# Substitutions in a minibinder against coenzyme F420 hydrogenase

The target is a protein from Euryarchaeota, annotated as coenzyme F420 hydrogenase. Its binding site combines helices and loops, with hydrophobic patches among charged residues.

Target sequence: MKNTLELEAEIPGWYIKPTLVLGCGNVLMGDDGFGPAVIEELEKNYCVPEEVCILNVGTSAREIIFPMVVDESRVEKVIIVDAVDMADRGYKPGDVFEISIDDIPMVKVDDFSMHQVPSSNLLKELRERRKVKVIVLACQIKSIPELVTQGLSDPVRGAVSRMCELVSEHWM

Starting binder, 82 residues: MSELYEMLRKEAYSYAMLLARAVYDFYYRYGDEEAKRLAEELREYKKDLREGKITPREIMKKIDRLERDFLELMRRHRRRRR

This is the structural model for those sequences.
Amino acid sequence: MKNTLELEAEIPGWYIKPTLVLGCGNVLMGDDGFGPAVIEELEKNYCVPEEVCILNVGTSAREIIFPMVVDESRVEKVIIVDAVDMADRGYKPGDVFEISIDDIPMVKVDDFSMHQVPSSNLLKELRERRKVKVIVLACQIKSIPELVTQGLSDPVRGAVSRMCELVSEHWM
Amino acid sequence: MSELYEMLRKEAYSYAMLLARAVYDFYYRYGDEEAKRLAEELREYKKDLREGKITPREIMKKIDRLERDFLELMRRHRRRRR
């Protein structure tokens, strides 16, 4: 078994910073690429604070969050950036808003073209068990293509800079 | 479509491995029989994934249920230890 120092040297840097920003979604599937696009914009055009780690997690958000639930980490705040379909709640394509963990949509699209917002139970356990502040920031999609198609719709593309501003307000 | 399916299967298998390690540790640490049963369900789920005879809907449905069951097990154990 490796000693503690060797394990820490192999762990990526996100576990040693107090604030983590996760861009979620599948860049191959239209508007589901919103989260990664926000991470790219933050990296290129924003001054990311030293205490903040931004990550494009793609479709693998659970693999990042689950270890934080079962093990101790230095993370104190997690900001999740994702695309959602909440048009039935009156949201219009490109709307940017915060979701309560309790309000994360219970309906999952059963094909693999849809995004993977971590389950509310996993996020609640992170908050309750580890006292991590969890913030979910979402953008209302216009559509998800049936076929592999890269690129954001116009309203969702226009929302990227607005989401970056919102993220920066929360990482302060 | 085949590419997206393979991505989903691989991701689900990787997470199932992570979840299984946590479940086995829980069982060995606390002797919880529900954790043992959950470990057996994870073994069968991983087999289904390896064999590729599982639909995208069922991949997502089963991993969500297994995750939920383990988190509830952790929550119940935490309450008892308070």
């Amino acid at each position: 078994m490796k000693n503690t120092l060797e394990l820490e040297a192999e762990i990526p840097g996100w576990y040693i910073k107090p604030t983590l920003v996760l861009g979620c979604g599948n860049v191959l599937m239209g508007d589901d690429g919103f989260g990664p696009a926000v991470i790219e914009e933050l990296e290129k055009n924003y001054c990311v604070p030293e205490e903040v780690c931004i990550l494009n997690v793609g479709t693998s958000a659970r693999e990042i969050i689950f270890p934080m639930v079962v093990d101790e980490s230095r993370v104190e705040k997690v900001i999740i950036v994702d695309a959602v379909d909440m048009a039935d709640r009156g949201y219009k394509p490109g709307d940017v808003f915060e979701i309560s963990i309790d309000d994360i949509p219970m309906v999952k699209v059963d094909d693999f073209s849809m995004h993977q917002v971590p389950s509310s139970n996993l996020l609640k356990e992170l908050r309750e068990r580890r006292k991590v502040k969890v913030i979910v920031l979402a953008c209302q999609i216009k559509s998800i293509p049936e076929l592999v198609t890269q690129g954001l719709s116009d309203p969702v593309r226009g929302a990227v800079s607005r989401m970056c501003e919102l993220v920066s307000e929360h990482w302060m | 479509m085949s590419e997206l399916y393979e991505m989903l299967r691989k991701e689900a298998y990787s997470y199932a491995m992570l979840l299984a390690r946590a479940v086995y540790d829980f069982y060995y640490r606390y002797g919880d029989e529900e954790a043992k049963r959950l470990a057996e369900e994870l073994r069968e789920y991983k087999k289904d994934l390896r064999e590729g005879k599982i639909t995208p809907r069922e991949i997502m449905k089963k991993i969500d249920r297994l995750e939920r069951d383990f988190l509830e097990l952790m929550r119940r154990h935490r309450r008892r230890r308070r």

The binder meets the site with helices 1 and 3 and serves as the first working design. Every structure and outcome here comes from computation, not measurement. Substitutions always refer to the binder.

## E3R+Y15M+L71V+R78G

Q: E3 grazes target L28, Y15 packs against target R62, E63 and F66, L71 against target N121, L122 and E125, and R78 pairs with target E125. What does E3R+Y15M+L71V+R78G do?

A: The predicted effect is strongly negative, and no reliable pose emerges. Lost packing and a lost salt bridge may both contribute.

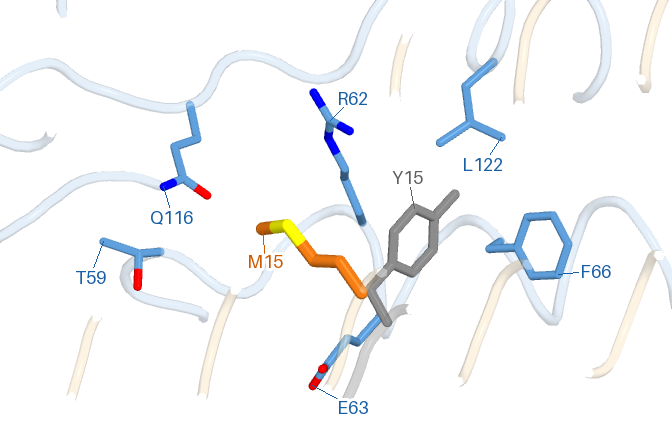
Y15M near target R62, E63 and F66, overlaid on the earlier pose (old side chain gray, new orange, target residues blue). These views use one predicted model apiece and draw its polar contacts as dashes; the description keeps to bonds found in a majority of the models.

## L4F

Q: In helix 1, L4 rests against target L28, M29, F112 and V148. How does L4F fare?

A: It is predicted to be harmless, without gain, so leucine stays. The ring lies against target M114 instead, apparently trading one hydrophobic contact patch for another.

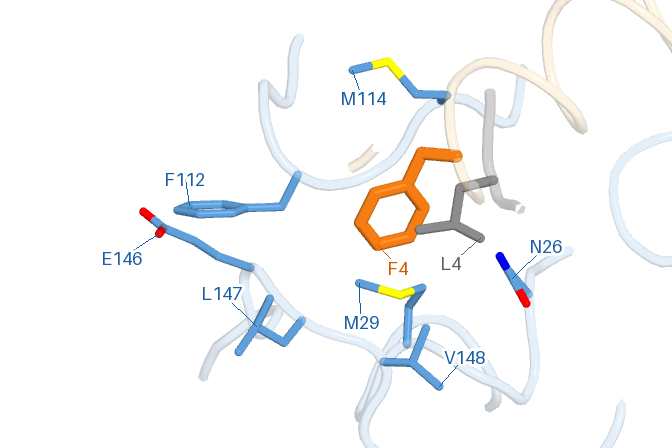
L4F with target M29, F112, M114 and V148.

## E67Q

Q: E67, in helix 3, forms a salt bridge with target R62, hydrogen-bonds to target S119 and touches target L122. What follows from E67Q?

A: Binding is far less likely, by the model, which finds no dependable pose. Glutamine is similar in size but neutral, suggesting that the charge matters.

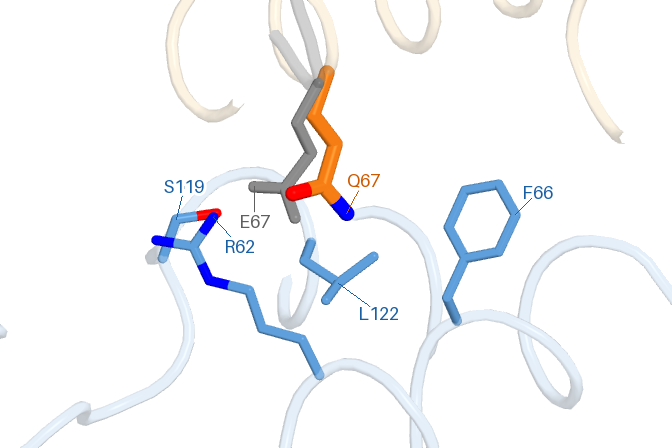
E67Q overlaid on the earlier pose, near target R62, S119 and L122.

## Y15F

Q: Y15 lies against target R62, E63 and F66. What happens with Y15F?

A: The variant is expected to be a stronger binder and becomes the working design. The ring keeps those neighbors, and a backbone hydrogen bond to target E63 appears. Removing the hydroxyl may spare the cost of partly burying a polar group.

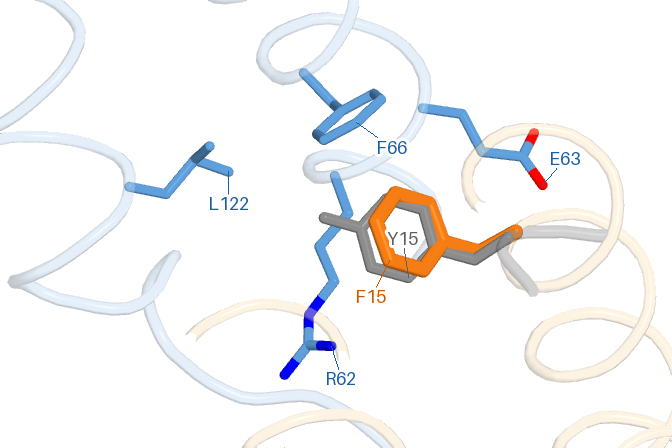
Y15F with target R62, E63 and F66.

## D64E

Q: D64, in helix 3, pairs with target R62 and hydrogen-bonds to target Q116. What is the effect of D64E?

A: It is predicted to be very harmful, leaving no trustworthy pose. The charge is unchanged, so the extra carbon probably misplaces the carboxylate.

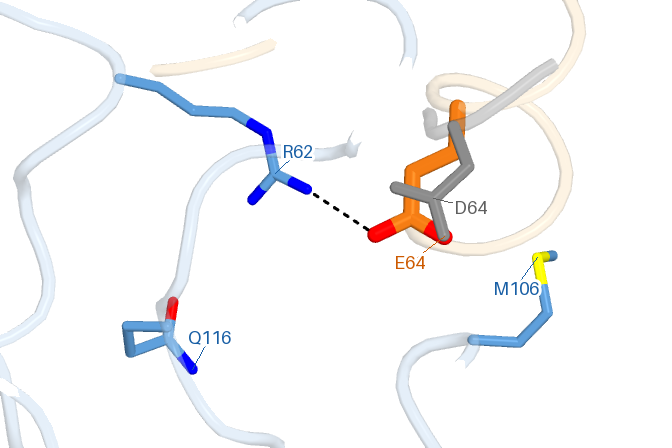
D64E with target R62 and Q116.

## L18V

Q: L18, in helix 1, packs against target F66 and P67. How does L18V compare?

A: A much weaker binder is expected. Valine reaches only P67, and elsewhere binder E67 loses its hydrogen bond to target S119. The shorter side chain may unsettle the whole fit.

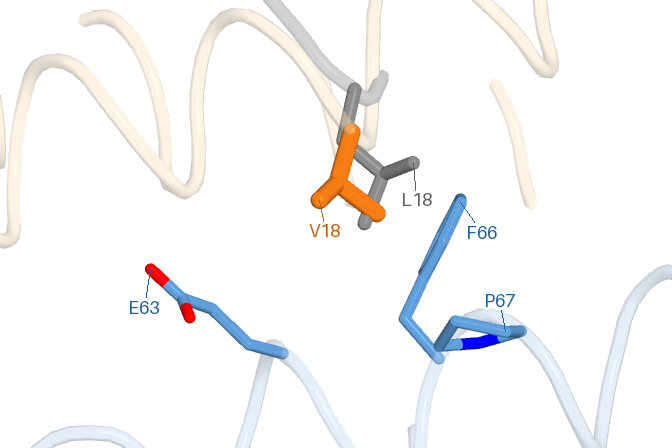
L18V with target E63, F66 and P67.

## M1W+L4Y+L71F+R78Y

Q: M1 has no steady contact, L4 touches target M29, F112 and V148, L71 meets target N121 and L122, and R78 pairs with target E125 beside target R129. What about M1W+L4Y+L71F+R78Y?

A: The predicted effect is negative. Binder F71 reaches target F66, V69, L122 and E125, and Y4 shifts to target M114, while W1 and Y78 only brush the target. The added bulk may not repay the lost salt bridge, though no substitution is isolated.

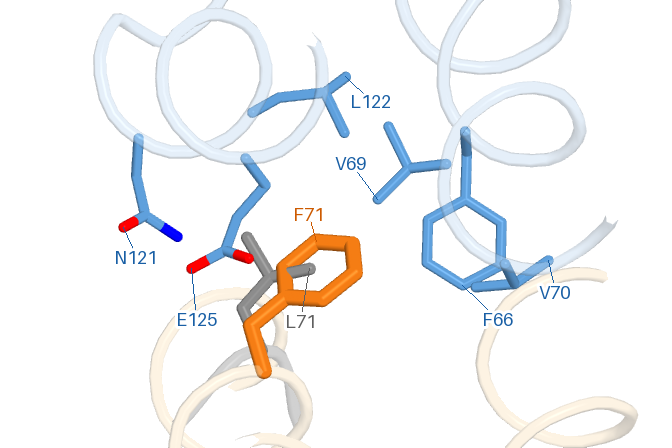
L71F with target F66, V69, L122 and E125.

## M7Y

Q: M7, in helix 1, leans on target L28. What does M7Y bring?

A: The variant is less likely to bind, by the model. Tyrosine packs against and hydrogen-bonds to target T59, and binder E11 gains a hydrogen bond to target S60. These contacts do not explain the decline.

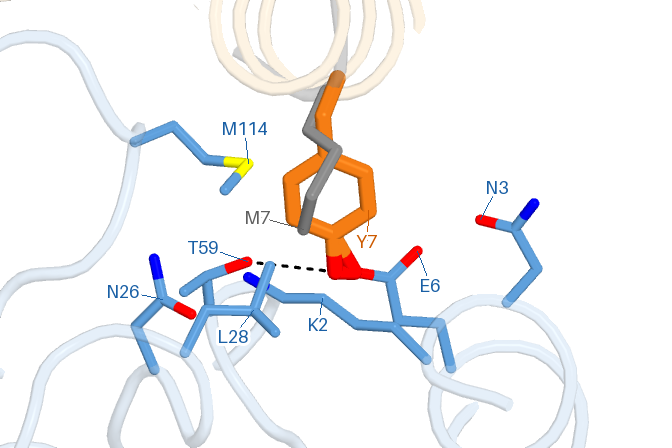
M7Y with target L28 and T59.

## L4F+Y5F+E11T+E67Y

Q: L4 sits against target M29, F112 and V148, Y5 grazes target M114, and E11 and E67 hydrogen-bond to target T59 and S119, respectively. How does L4F+Y5F+E11T+E67Y turn out?

A: It is predicted to be severely harmful, with no reliable pose. Losing the acid at binder position 67 is a plausible cause, given E67Q, but the others may contribute.

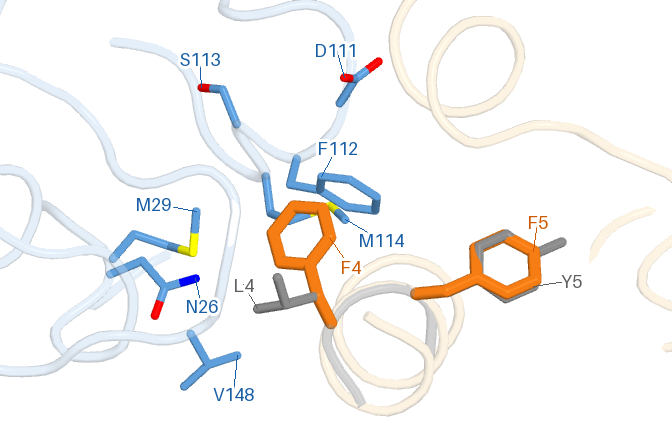
L4F and Y5F overlaid on the earlier pose, near target M29, F112, M114 and V148.

## L4S+L8N+D64Q+F70W

Q: L4 and L8 cover target M29, F112, M114 and V148, D64 engages target R62 and Q116, and F70 meets target F66. What comes of L4S+L8N+D64Q+F70W?

A: The predicted effect is sharply negative, and the model cannot place the binder with confidence. Two leucines turn polar, an acid is neutralized and a ring grows; any could be responsible.

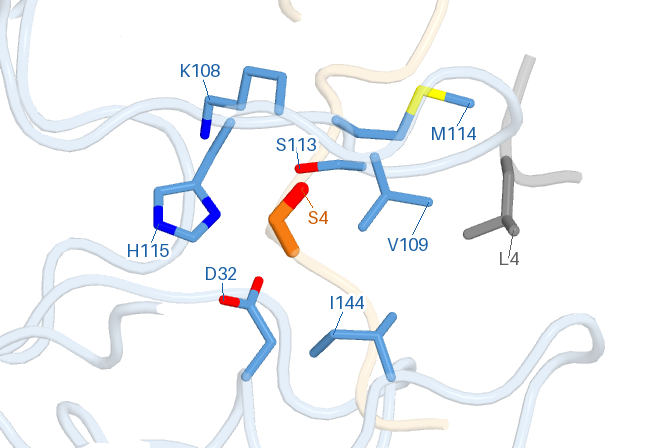
L4S overlaid on the earlier pose, near target S113, M114 and H115.

## F15Y+L18V+I63L+H77Q

Q: F15 contacts target R62, E63 and F66, L18 contacts target F66 and P67, I63 grazes target R62, and H77 has no steady partner. What does F15Y+L18V+I63L+H77Q do?

A: A weaker binder is expected. Binder V18 keeps only target F66, while the other substituted positions keep their contacts. The result fits the earlier preferences for phenylalanine at 15 and leucine at 18. Since Y15 retains the backbone hydrogen bond, that bond is unlikely to explain phenylalanine's edge.

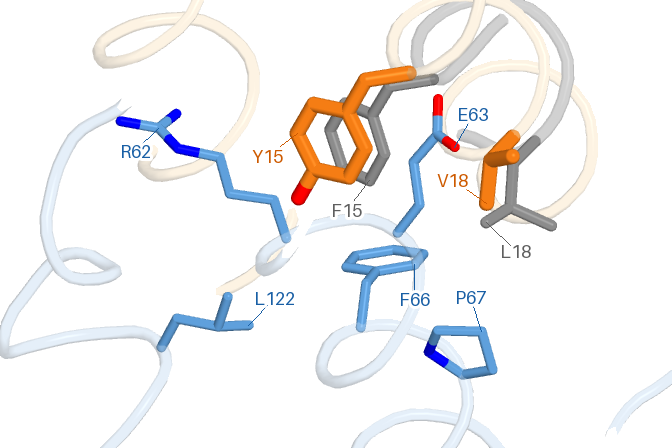
F15Y and L18V with target R62, E63, F66 and P67.

## E67L

Q: E67 hydrogen-bonds to target S119 and touches target L122. Where does E67L lead?

A: By the model, binding becomes much less likely. Leucine settles against target F66 but cannot hydrogen-bond through its side chain. With glutamine also faring poorly, this spot near target R62 seems to need an acid.

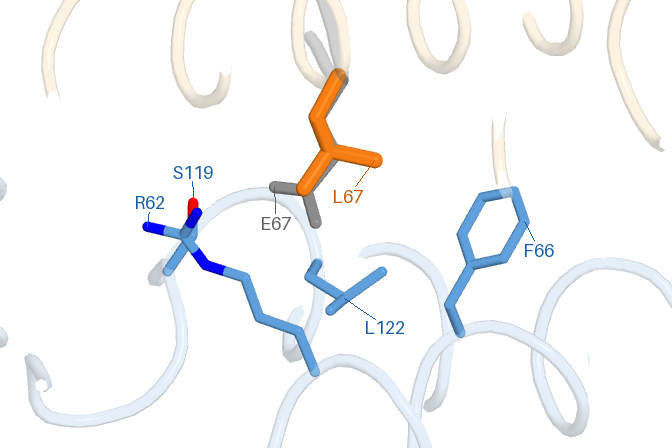
E67L with target R62, F66, S119 and L122.

## D25R

Q: D25, in helix 1, makes no steady contact with the target. What does D25R change?

A: It is predicted to be helpful and joins the working design. Arginine forms a salt bridge with target D71, probably extending the interface through its reach and opposite charge.

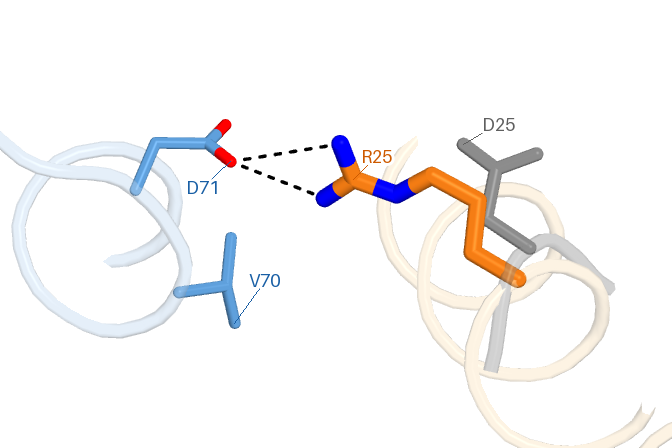
D25R with target V70 and D71.

## F15M

Q: F15 packs against target R62, E63 and F66, and its backbone hydrogen-bonds to that glutamate. How does F15M perform?

A: The predicted effect is negative. Methionine keeps target R62 and F66 but loses E63. A flexible chain probably fills this space less well than a flat ring.

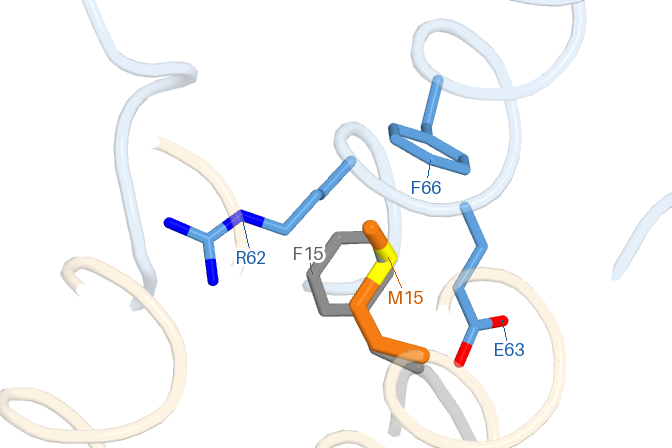
F15M with target R62, E63 and F66.

## L18K+P56L+M60I+M74D

Q: L18 touches target E63, P56 target D111 and F112, M60 target Q116, and M74 target V70 and R129. What results from L18K+P56L+M60I+M74D?

A: The variant is expected to be a far weaker binder. Binder K18 and D74 form salt bridges with target E63 and R129, respectively, but L56 loses contact, I60 moves to target M114, and packing thins elsewhere. The new charge pairs seemingly cannot offset the disturbed packing.

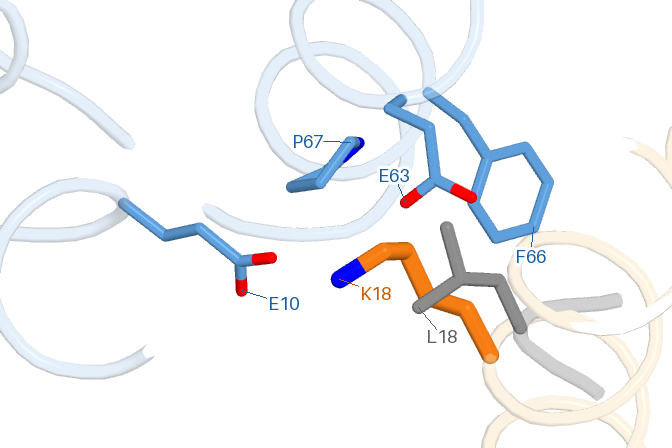
L18K with target E63, F66 and P67.

## M7Q+E11D+R57D+M74L

Q: M7 leans on target L28, E11 hydrogen-bonds to target T59 and S60, R57 pairs with target D110 and D111, and M74 meets target V70 and R129. How does M7Q+E11D+R57D+M74L fare?

A: It is more likely to bind, by the model, and becomes the working design. Binder Q7 hydrogen-bonds to target N26, and D11 keeps the bond to target T59. D57 has no steady partner, and L74 only brushes the target. With several contacts lost, the gain has no clear explanation, and no substitution can take the credit alone.

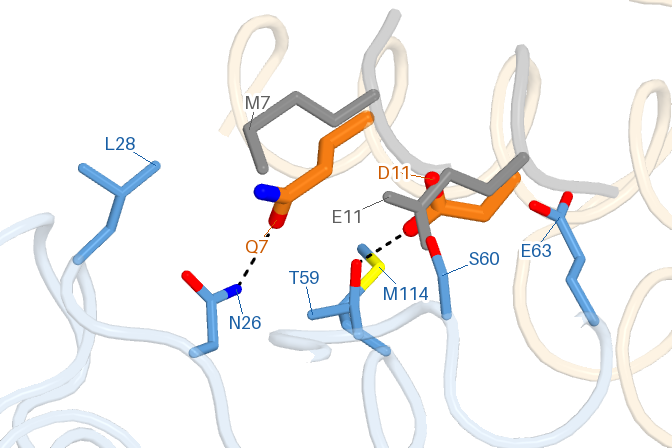
E11D and M7Q with target N26, L28, T59 and S60.

## What the target wants

The best design carries M7Q+E11D+Y15F+D25R+R57D+M74L. It has a confidently modelled interface and is expected to be a much stronger binder than the start.

Final sequence: MSELYEQLRKDAYSFAMLLARAVYRFYYRYGDEEAKRLAEELREYKKDLREGKITPDEIMKKIDRLERDFLELLRRHRRRRR

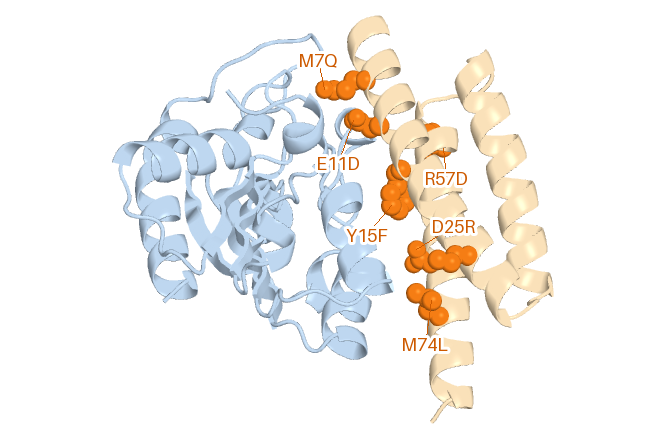
The final complex, with the target pale blue, the binder pale orange and side chains that differ from the start as orange spheres.

The predictions favor a hydrophobic cluster around target F66, made of binder F15, L18, L19, A22 and F70. Phenylalanine beats tyrosine and methionine at 15, and leucine beats valine at 18. Binder L4 and L8 cover the loops around target M114, with phenylalanine tolerated at 4, while L71 covers target L122.

Beside target R62, the predictions favor aspartate at binder position 64 and glutamate at 67. At the edge, they favor arginine at 25, facing target D71. Binder Q7, D11, S14 and R75 supply polar contacts to target N26, T59, E63 and E125, respectively, though their individual worth is untested.

The changes to avoid, by the model, are lengthening binder D64, neutralizing E67, shortening L18 and placing tyrosine at 7. Extra contacts alone do not ensure stronger predicted binding.